# Designing a minibinder against a GNAT acetyltransferase

The surface covered by this binder combined a helical stretch of the target with nearby strands and loops, offering a mixture of aromatic, polar and charged side chains. It belonged to a GNAT family acetyltransferase from Eremococcus coleocola.

Target sequence: MENLVLVHVRPRHQKNVMAYRQAFLASGESMDGSSDLQDFTDFQAWYDQVQASSQRETVKAGWVPASQYICLQRGHQEVLGMLQFRHELNNYLKEIGGHIGYSVHPDYRNQGIAQTMLKEALKICYHQGMAKVLVTCHASNKASQKVIEACGGVRDESSFDPNSGEEVYRYWIQVN

Starting binder, 69 residues: MRLSEEELRELAERLRREGYKVELRRRGDRVILFPAQPGQPQMFVIKSGEELDPEERRFVEEFLRRYRR

Predicted complex (target, then binder):
Amino acid sequence: MENLVLVHVRPRHQKNVMAYRQAFLASGESMDGSSDLQDFTDFQAWYDQVQASSQRETVKAGWVPASQYICLQRGHQEVLGMLQFRHELNNYLKEIGGHIGYSVHPDYRNQGIAQTMLKEALKICYHQGMAKVLVTCHASNKASQKVIEACGGVRDESSFDPNSGEEVYRYWIQVN
Amino acid sequence: MRLSEEELRELAERLRREGYKVELRRRGDRVILFPAQPGQPQMFVIKSGEELDPEERRFVEEFLRRYRR
């Protein structure tokens, strides 16, 4: 798919963000990289949390500053994907979550959206002065493994997600 | 607060007795404790030989206080 852009979520995106949420609820899949959108029935409450999380002075204790992006096709309003960028790694993120979490709208998979979002996020990381980026996925998620590897990911030691009971693959991507 | 590998193994046993799903894994020269509390997701890990961050310390201190054995 061509003409994809990764932009900060804004209040004007409410309708299409909530439609994205509904598509995942209907499929029953996890909505990675969405700042827990699945837990909010009220967009404004979710958006306020996203805004609070974007600044060190307002982010919850134990959490790190994070930015919430959405993927759109230029000239279109439908949310094709979501990506959260965590600006630093606490111990949990070093083992399980990584710098970047993302998801793709269930109806738009296998169109290069995940790979494009990750490439755009890596540019953001580079401009933030980062030398390398940690991206993770569950061992069962072969699609994400391929996307991360295509973007230059190199495996480090695996970790474990106690909530899912699954091995977590950890990849480092050089961005300099 | 820092916990030794031996202290983490003991903590893991105590957590298991209280119903937590617990995994211990070696990472290099460290052991990492992965706890999952029943009914609530855990969003942290505990590494041996490292200063605990505030949420890790709070969890350990509150657990030990609640289950004094």

None of these binders was made or tested, so every structure and binding outcome is a computed prediction. Each design applied one or more swaps to the running best, initially the starting binder, and was compared with it. The starting binder itself could not be placed on the target with confidence.

## The binder's sheet and its connecting loops

The first design carried I32L, a swap predicted to be detrimental to binding. It moved the branch point of a hydrophobic side chain in the binder's second strand. Neither version had a reliable position on the target, so no contact could explain the decline.

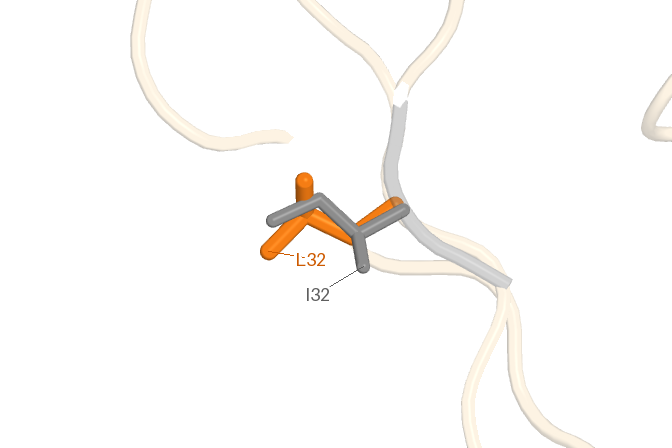
I32L, with the old binder laid onto the new pose and no target residue near enough to draw; close-ups show old side chains in gray, new ones in orange and target residues in blue. In every panel, a dashed line is a polar contact in that particular model; a bond that most other predictions lack is treated as absent in the text.

The binder with G28A, F34H and E50A was predicted to underperform the running best. These swaps stiffened a loop, made a second-strand ring more polar and removed a charge from another loop. The binding mode remained uncertain, and their effects could not be separated.

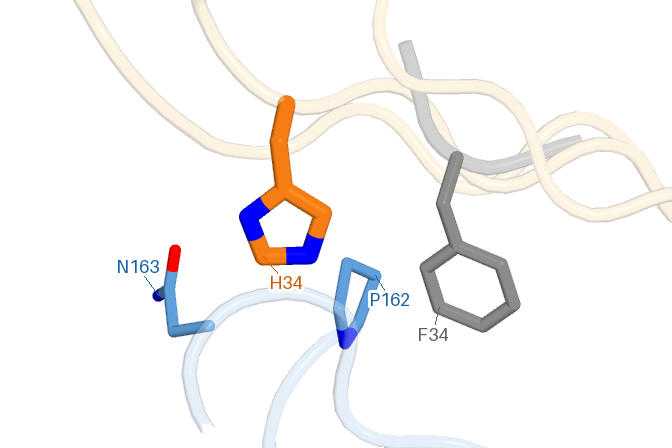
F34H near the target's Pro162 and Asn163, with the old binder laid onto the new pose.

Computation placed R27H, E50K and E56L, taken together, below the running best. The swaps lay in the binder's first strand, a loop and the second helix, respectively. Again there was no trustworthy complex to interpret, and the starting sequence remained in place.

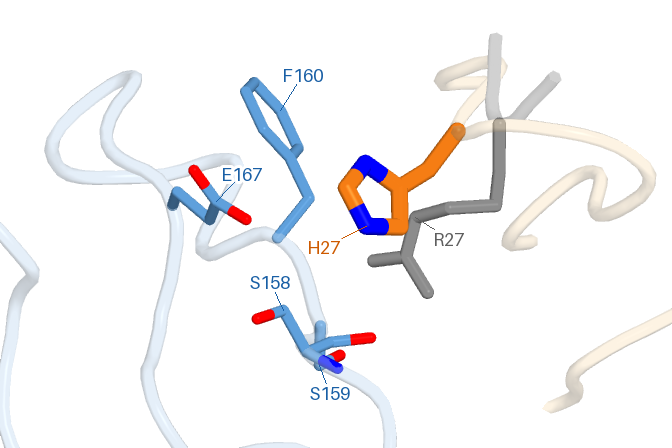
R27H near the target's Ser158, Ser159, Phe160 and Glu167, with the old binder laid onto the new pose.

With P35A, K47P and E50Y, recognition of the target was expected to improve greatly. A defined binding mode now emerged. The binder's Pro47, in the third strand, rested against the target's Asn91. Its loop residue Tyr50 brushed the target's Asn91 and Lys94, while Ala35 grazed the target's Pro162.

Removing a proline may have regularized the second strand, and replacing two charged residues may have eased the approach to the target's helix. No single swap could be credited, and all three entered the new running best.

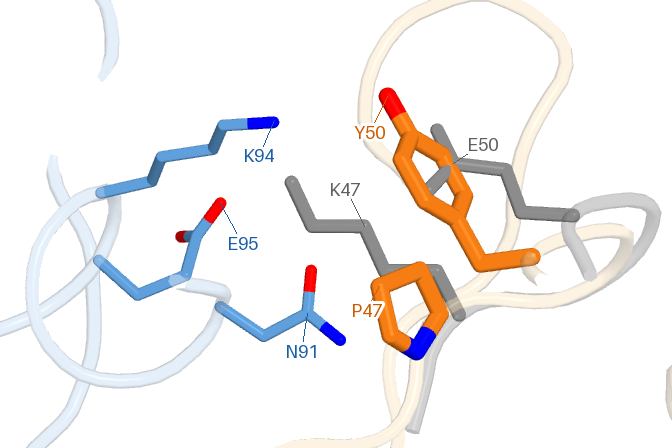
K47P and E50Y beside the target's Asn91, Lys94 and Glu95.

## The acidic patch and the Pro162 loop

Modeling suggested that, upon R27F and Y50W, the binder lost much of its affinity. The binder's Arg27 had formed salt bridges with the target's Glu95 and Glu157, lain against Glu157 and hydrogen-bonded to the Ser158 backbone, despite the nearby positive charge of the target's Arg170. Phenylalanine could supply none of those polar bonds, although the larger ring at binder position 50 may also have interfered. The variant could no longer be placed reliably and was set aside.

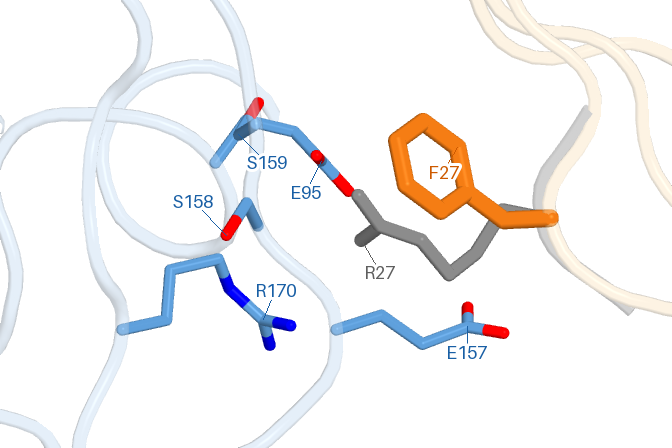
R27F among the target's Glu95, Glu157, Ser158 and Arg170, with the variant laid onto the earlier design's pose.

All told, the M43V variant was predicted to bind more strongly, and it became the running best. In a binder loop, Met43 had lain against the target's Tyr92, Pro162 and Asn163. Valine kept Tyr92 and Pro162 but no longer reached Asn163. A compact, branched side chain probably fitted between the two rings with less loss of freedom than flexible methionine, showing that a longer reach need not help.

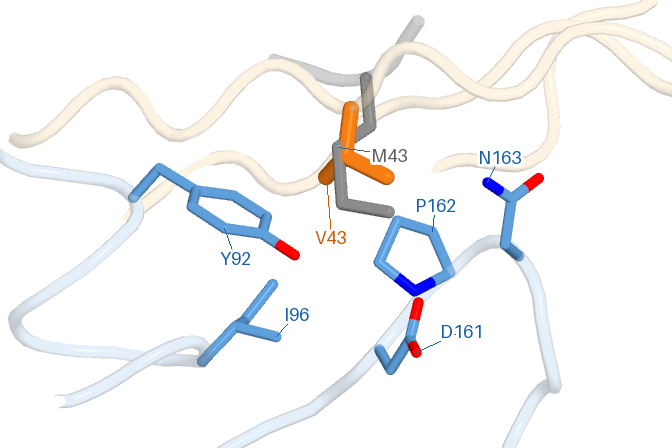
M43V beside the target's Tyr92, Ile96, Pro162 and Asn163.

As far as binding went, the combination of F34Y, P41L and Q42L was predicted to be strongly detrimental. The binder's Tyr34 kept phenylalanine's contacts with the target's Glu95, Phe160 and Pro162, adding a hydrogen bond to Glu95 and contact with Ser159. The binder's Lys21 also reached Pro162. In the binder's loop, position 41 retained its backbone hydrogen bond to the target's Asn163, and position 42 still had no lasting contact.

These contacts did not explain the loss. Perhaps the loop suffered from losing a rigid proline and gaining exposed leucines. The design was dropped.

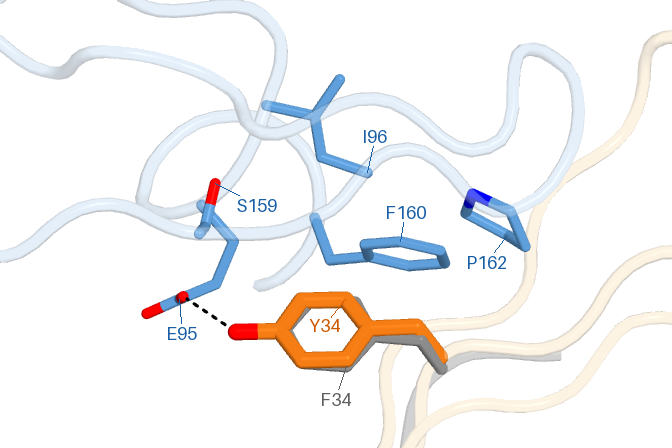
F34Y among the target's Glu95, Ile96, Ser159, Phe160 and Pro162.

The binder with R27Y was predicted to underperform the running best by a wide margin. With arginine's bonds to the target's Glu95, Glu157 and Ser158 gone, no dependable binding mode remained. This swap stood alone, so it suggested that a neutral ring, even one with a hydroxyl, was a poor partner for the acidic patch.

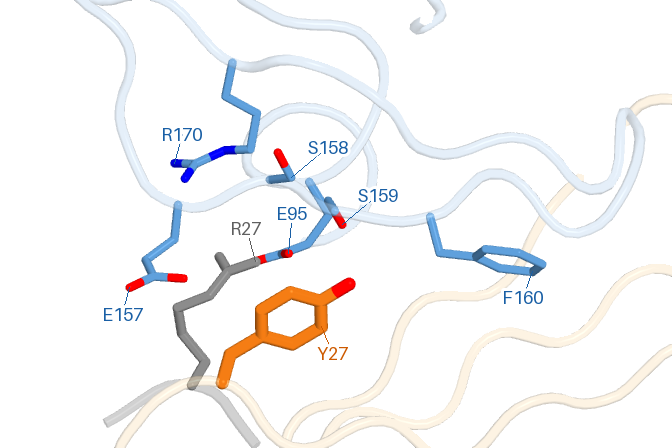
R27Y beside the target's Glu95, Glu157, Ser158, Ser159 and Arg170.

Computed binding for R27I with E56Q fell far below that of the running best. The binder's Ile27 lay against the target's Ser159 but made none of arginine's polar bonds. Its Gln56 hydrogen-bonded to the target's Asn91, which glutamate had only grazed. Elsewhere, the binder's Arg25 lost its salt bridge to the target's Glu167, and Tyr50 lost its seat against Asn91. The new hydrogen bond apparently could not offset these losses.

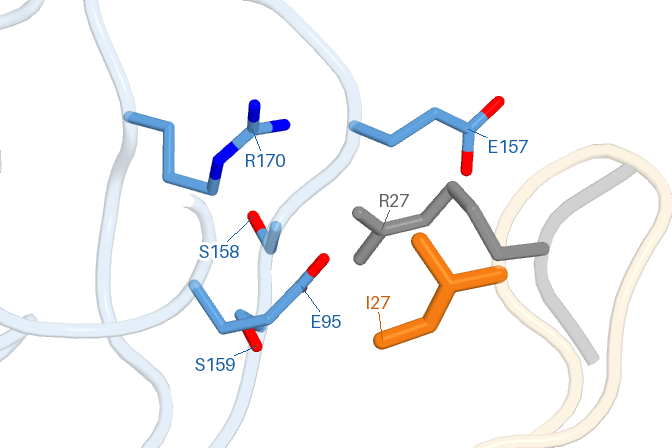
R27I beside the target's Glu95, Glu157, Ser158, Ser159 and Arg170.

With Q37M, recognition of the target was expected to continue essentially unaltered. The binder's Gln37, in a loop, had made no persistent contact, and methionine only skimmed the target's Asn163. Extra hydrophobicity seemed to offer little at this edge, and the running best kept glutamine.

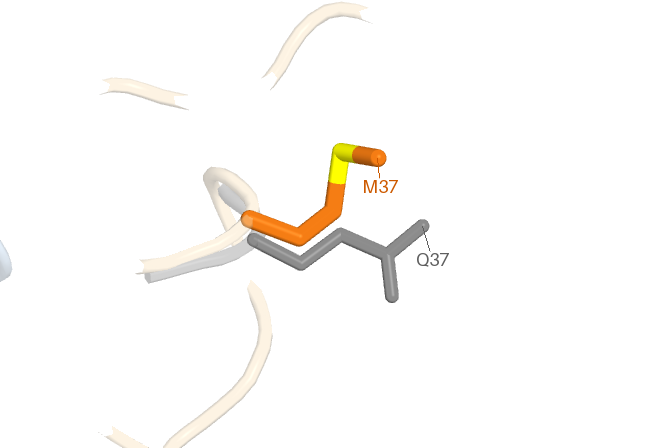
Q37M, with no target residue near enough to draw.

Modeling suggested that, upon R27K and P47L, affinity dropped sharply. The binder's Lys27 retained the salt bridge to the target's Glu95 and stayed near Arg170, but lost Glu157 and the Ser158 backbone. Leu47 met the target's Asn91 as proline had, while the binder's Tyr50 slipped away from it. Lysine's single amino group probably could not span the partners of arginine's broad guanidinium group, though the loss of proline may have contributed.

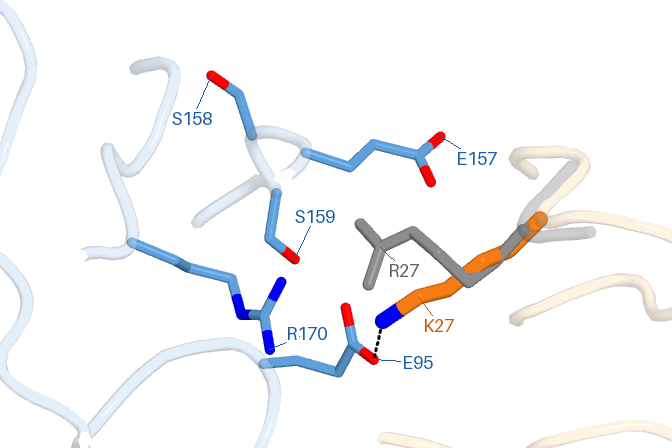
R27K beside the target's Glu95, Glu157, Ser158, Ser159 and Arg170.

All told, the R27W variant was predicted to bind far more weakly. Tryptophan leaned on the target's Ser159 in place of arginine's salt bridges and backbone hydrogen bond, and the binder's Ile32 lost contact with the target's Glu95. Bulk appeared to be no substitute for matching charge and hydrogen bonds. The running best was still the design that had introduced Val43.

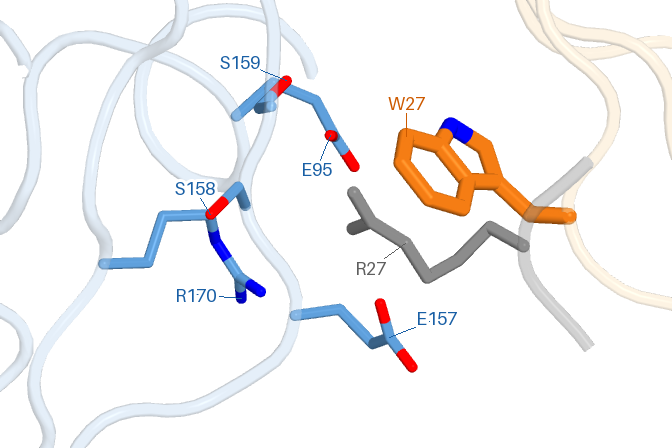
R27W beside the target's Glu95, Glu157, Ser158, Ser159 and Arg170.

## From Asn91 to the Phe160 strand

As a set, E23N, A36Y and E55M were predicted to be highly detrimental to binding. The binder's Asn23 kept the contact with the target's Phe160, and position 55 remained without a stable partner. In the second strand, Tyr36 extended alanine's contact with the target's Pro162 to include Asn163. The binder's Arg27 and Phe34 also gained contacts with the target's Arg170 and Ile96, respectively.

However, the binder's Arg25 lost its salt bridge to the target's Glu167, and the Pro41 backbone lost its hydrogen bond to Asn163. The large ring may have crowded that loop, but its effect was not isolated.

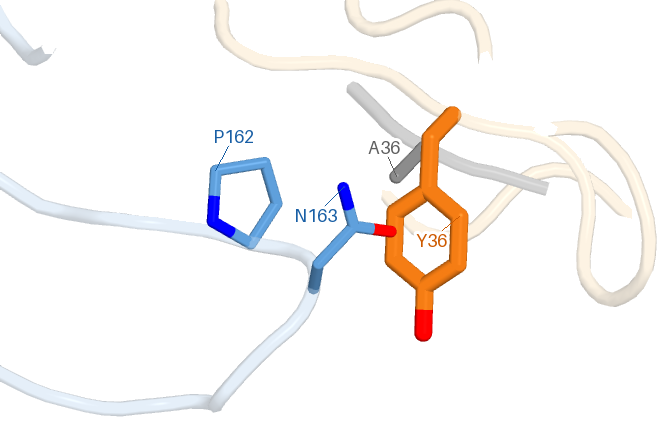
A36Y beside the target's Pro162 and Asn163.

The binder with F34Y and Y50Q was predicted to outbind the running best, and both swaps were carried forward. The binder's Tyr34 preserved the old ring's contacts, reached the target's Ile96 and Ser159, and hydrogen-bonded to Glu95. Gln50 hydrogen-bonded to the target's Asn91, against which tyrosine had simply rested. The binder's Asp53 gained hydrogen bonds to Asn91, including its backbone, and Lys21 met the target's Pro162.

Both swaps plausibly gave polar target groups better partners, though their shares were unknown. Since F34Y had also appeared with P41L and Q42L, that earlier loss now pointed more toward the loop swaps.

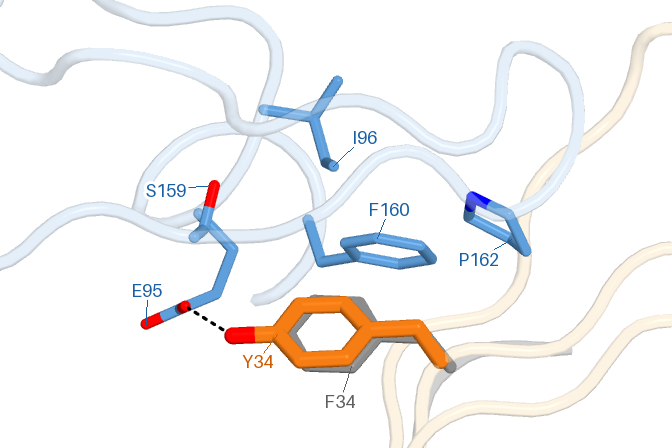
F34Y surrounded by the target's Glu95, Ile96, Ser159, Phe160 and Pro162.

Computation placed E23R below the running best. In the binder's first strand, arginine lay against the target's Phe160 as glutamate had, but the neighboring Arg25 lost that ring. The binder's Asp53 also lost its hydrogen bonds to the target's Asn91, although Glu56 gained one. Adding positive charge beside Arg25 may have displaced it and shifted the interface.

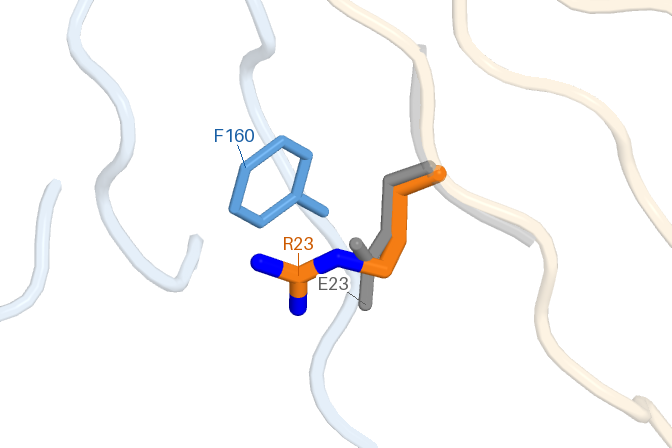
E23R beside the target's Phe160.

With R27N and R58Q, recognition of the target was expected to deteriorate. The binder's short, neutral Asn27 only grazed the target's Glu95 and Glu157, forfeiting the salt bridges and the bond to Ser158. Position 58, in the binder's second helix, had no regular contact before or after, making position 27 the likelier cause. Neither swap was kept.

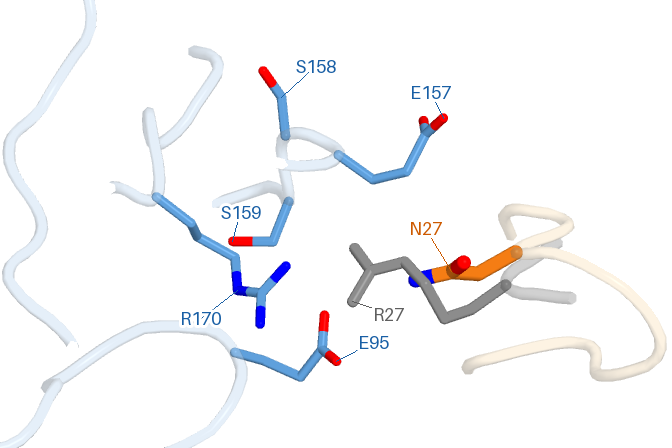
R27N beside the target's Glu95, Glu157, Ser158, Ser159 and Arg170.

Modeling suggested that, upon R25E and A35K, the binder lost a great deal of affinity, and its position on the target became uncertain. Its Arg25 had lain against the target's Phe160 and paired with Glu167, so glutamate would have turned attraction into repulsion. Lysine also added length and charge where Ala35 had just reached the target's Pro162. Either swap could have done harm.

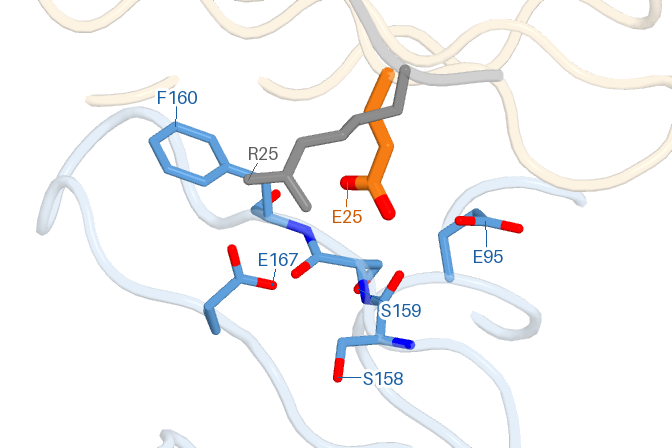
R25E near the target's Glu95, Phe160 and Glu167, with the variant laid onto the earlier design's pose.

All told, the A36D variant was predicted to bind much more weakly. The binder's Ala36 had sat against the target's Pro162, which aspartate scarcely reached. Backbone hydrogen bonds from the binder's Gln40 and Pro41 to the target's Asn163 disappeared, as did the bond from Asp53 to the Asn91 backbone. A carboxylate probably suited this close, nonpolar spot poorly. As with the tyrosine variant, a larger residue here accompanied a loosening of the neighboring loop.

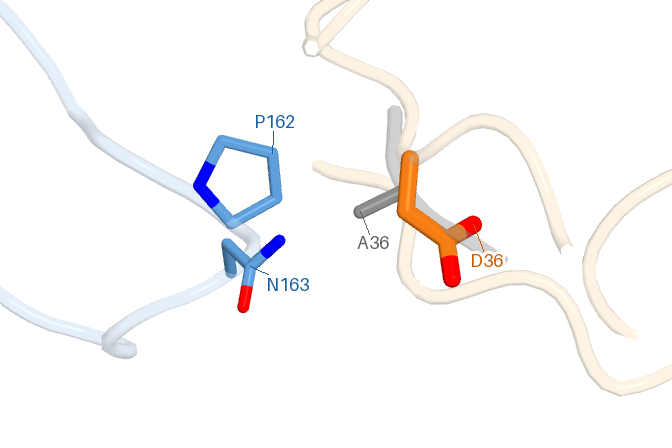
A36D beside the target's Pro162 and Asn163.

## What this surface asked of a binder

The best design overall was the one that introduced F34Y with Y50Q. Relative to the start it carried F34Y, P35A, M43V, K47P and E50Q, and it was predicted to bind far better, with a confidently modeled interface.

Final binder: MRLSEEELRELAERLRREGYKVELRRRGDRVILYAAQPGQPQVFVIPSGQELDPEERRFVEEFLRRYRR

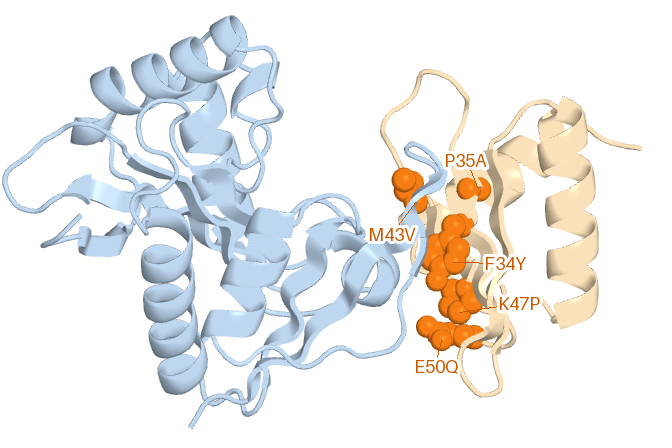
The final complex, with the target in pale blue, the binder in pale orange and side chains that differ from the start as orange spheres.

The predictions favored arginine at binder position 27, spanning the target's Glu95, Glu157 and Ser158 backbone. Every design replacing it fared worse, although only tyrosine and tryptophan were tried alone. They also supported the binder's Arg25 against the target's Phe160 and Glu167, with Glu23 preferred to another arginine beside it.

Around the target's Pro162, the predictions favored a small nonpolar residue at binder position 36, compact valine at 43 and an aromatic ring at 34, where tyrosine could also bond to Glu95. Near the target's Asn91, the favored arrangement combined the binder's Val45 and Pro47 with the hydrogen-bonding Gln50 and Asp53. At the rim, the binder's Pro54 met the target's Gly62, and Glu55 engaged Lys60 and Trp63, though neither was varied alone.

The modeled outcomes argued against replacing the binder's Arg27 or adding negative charge at position 36. With less certainty, because the swaps came in groups, they also discouraged reversing the charge at 25, adding bulk at 35 or 36, and placing leucines at 41 and 42 in the loop whose backbone held the target's Asn163.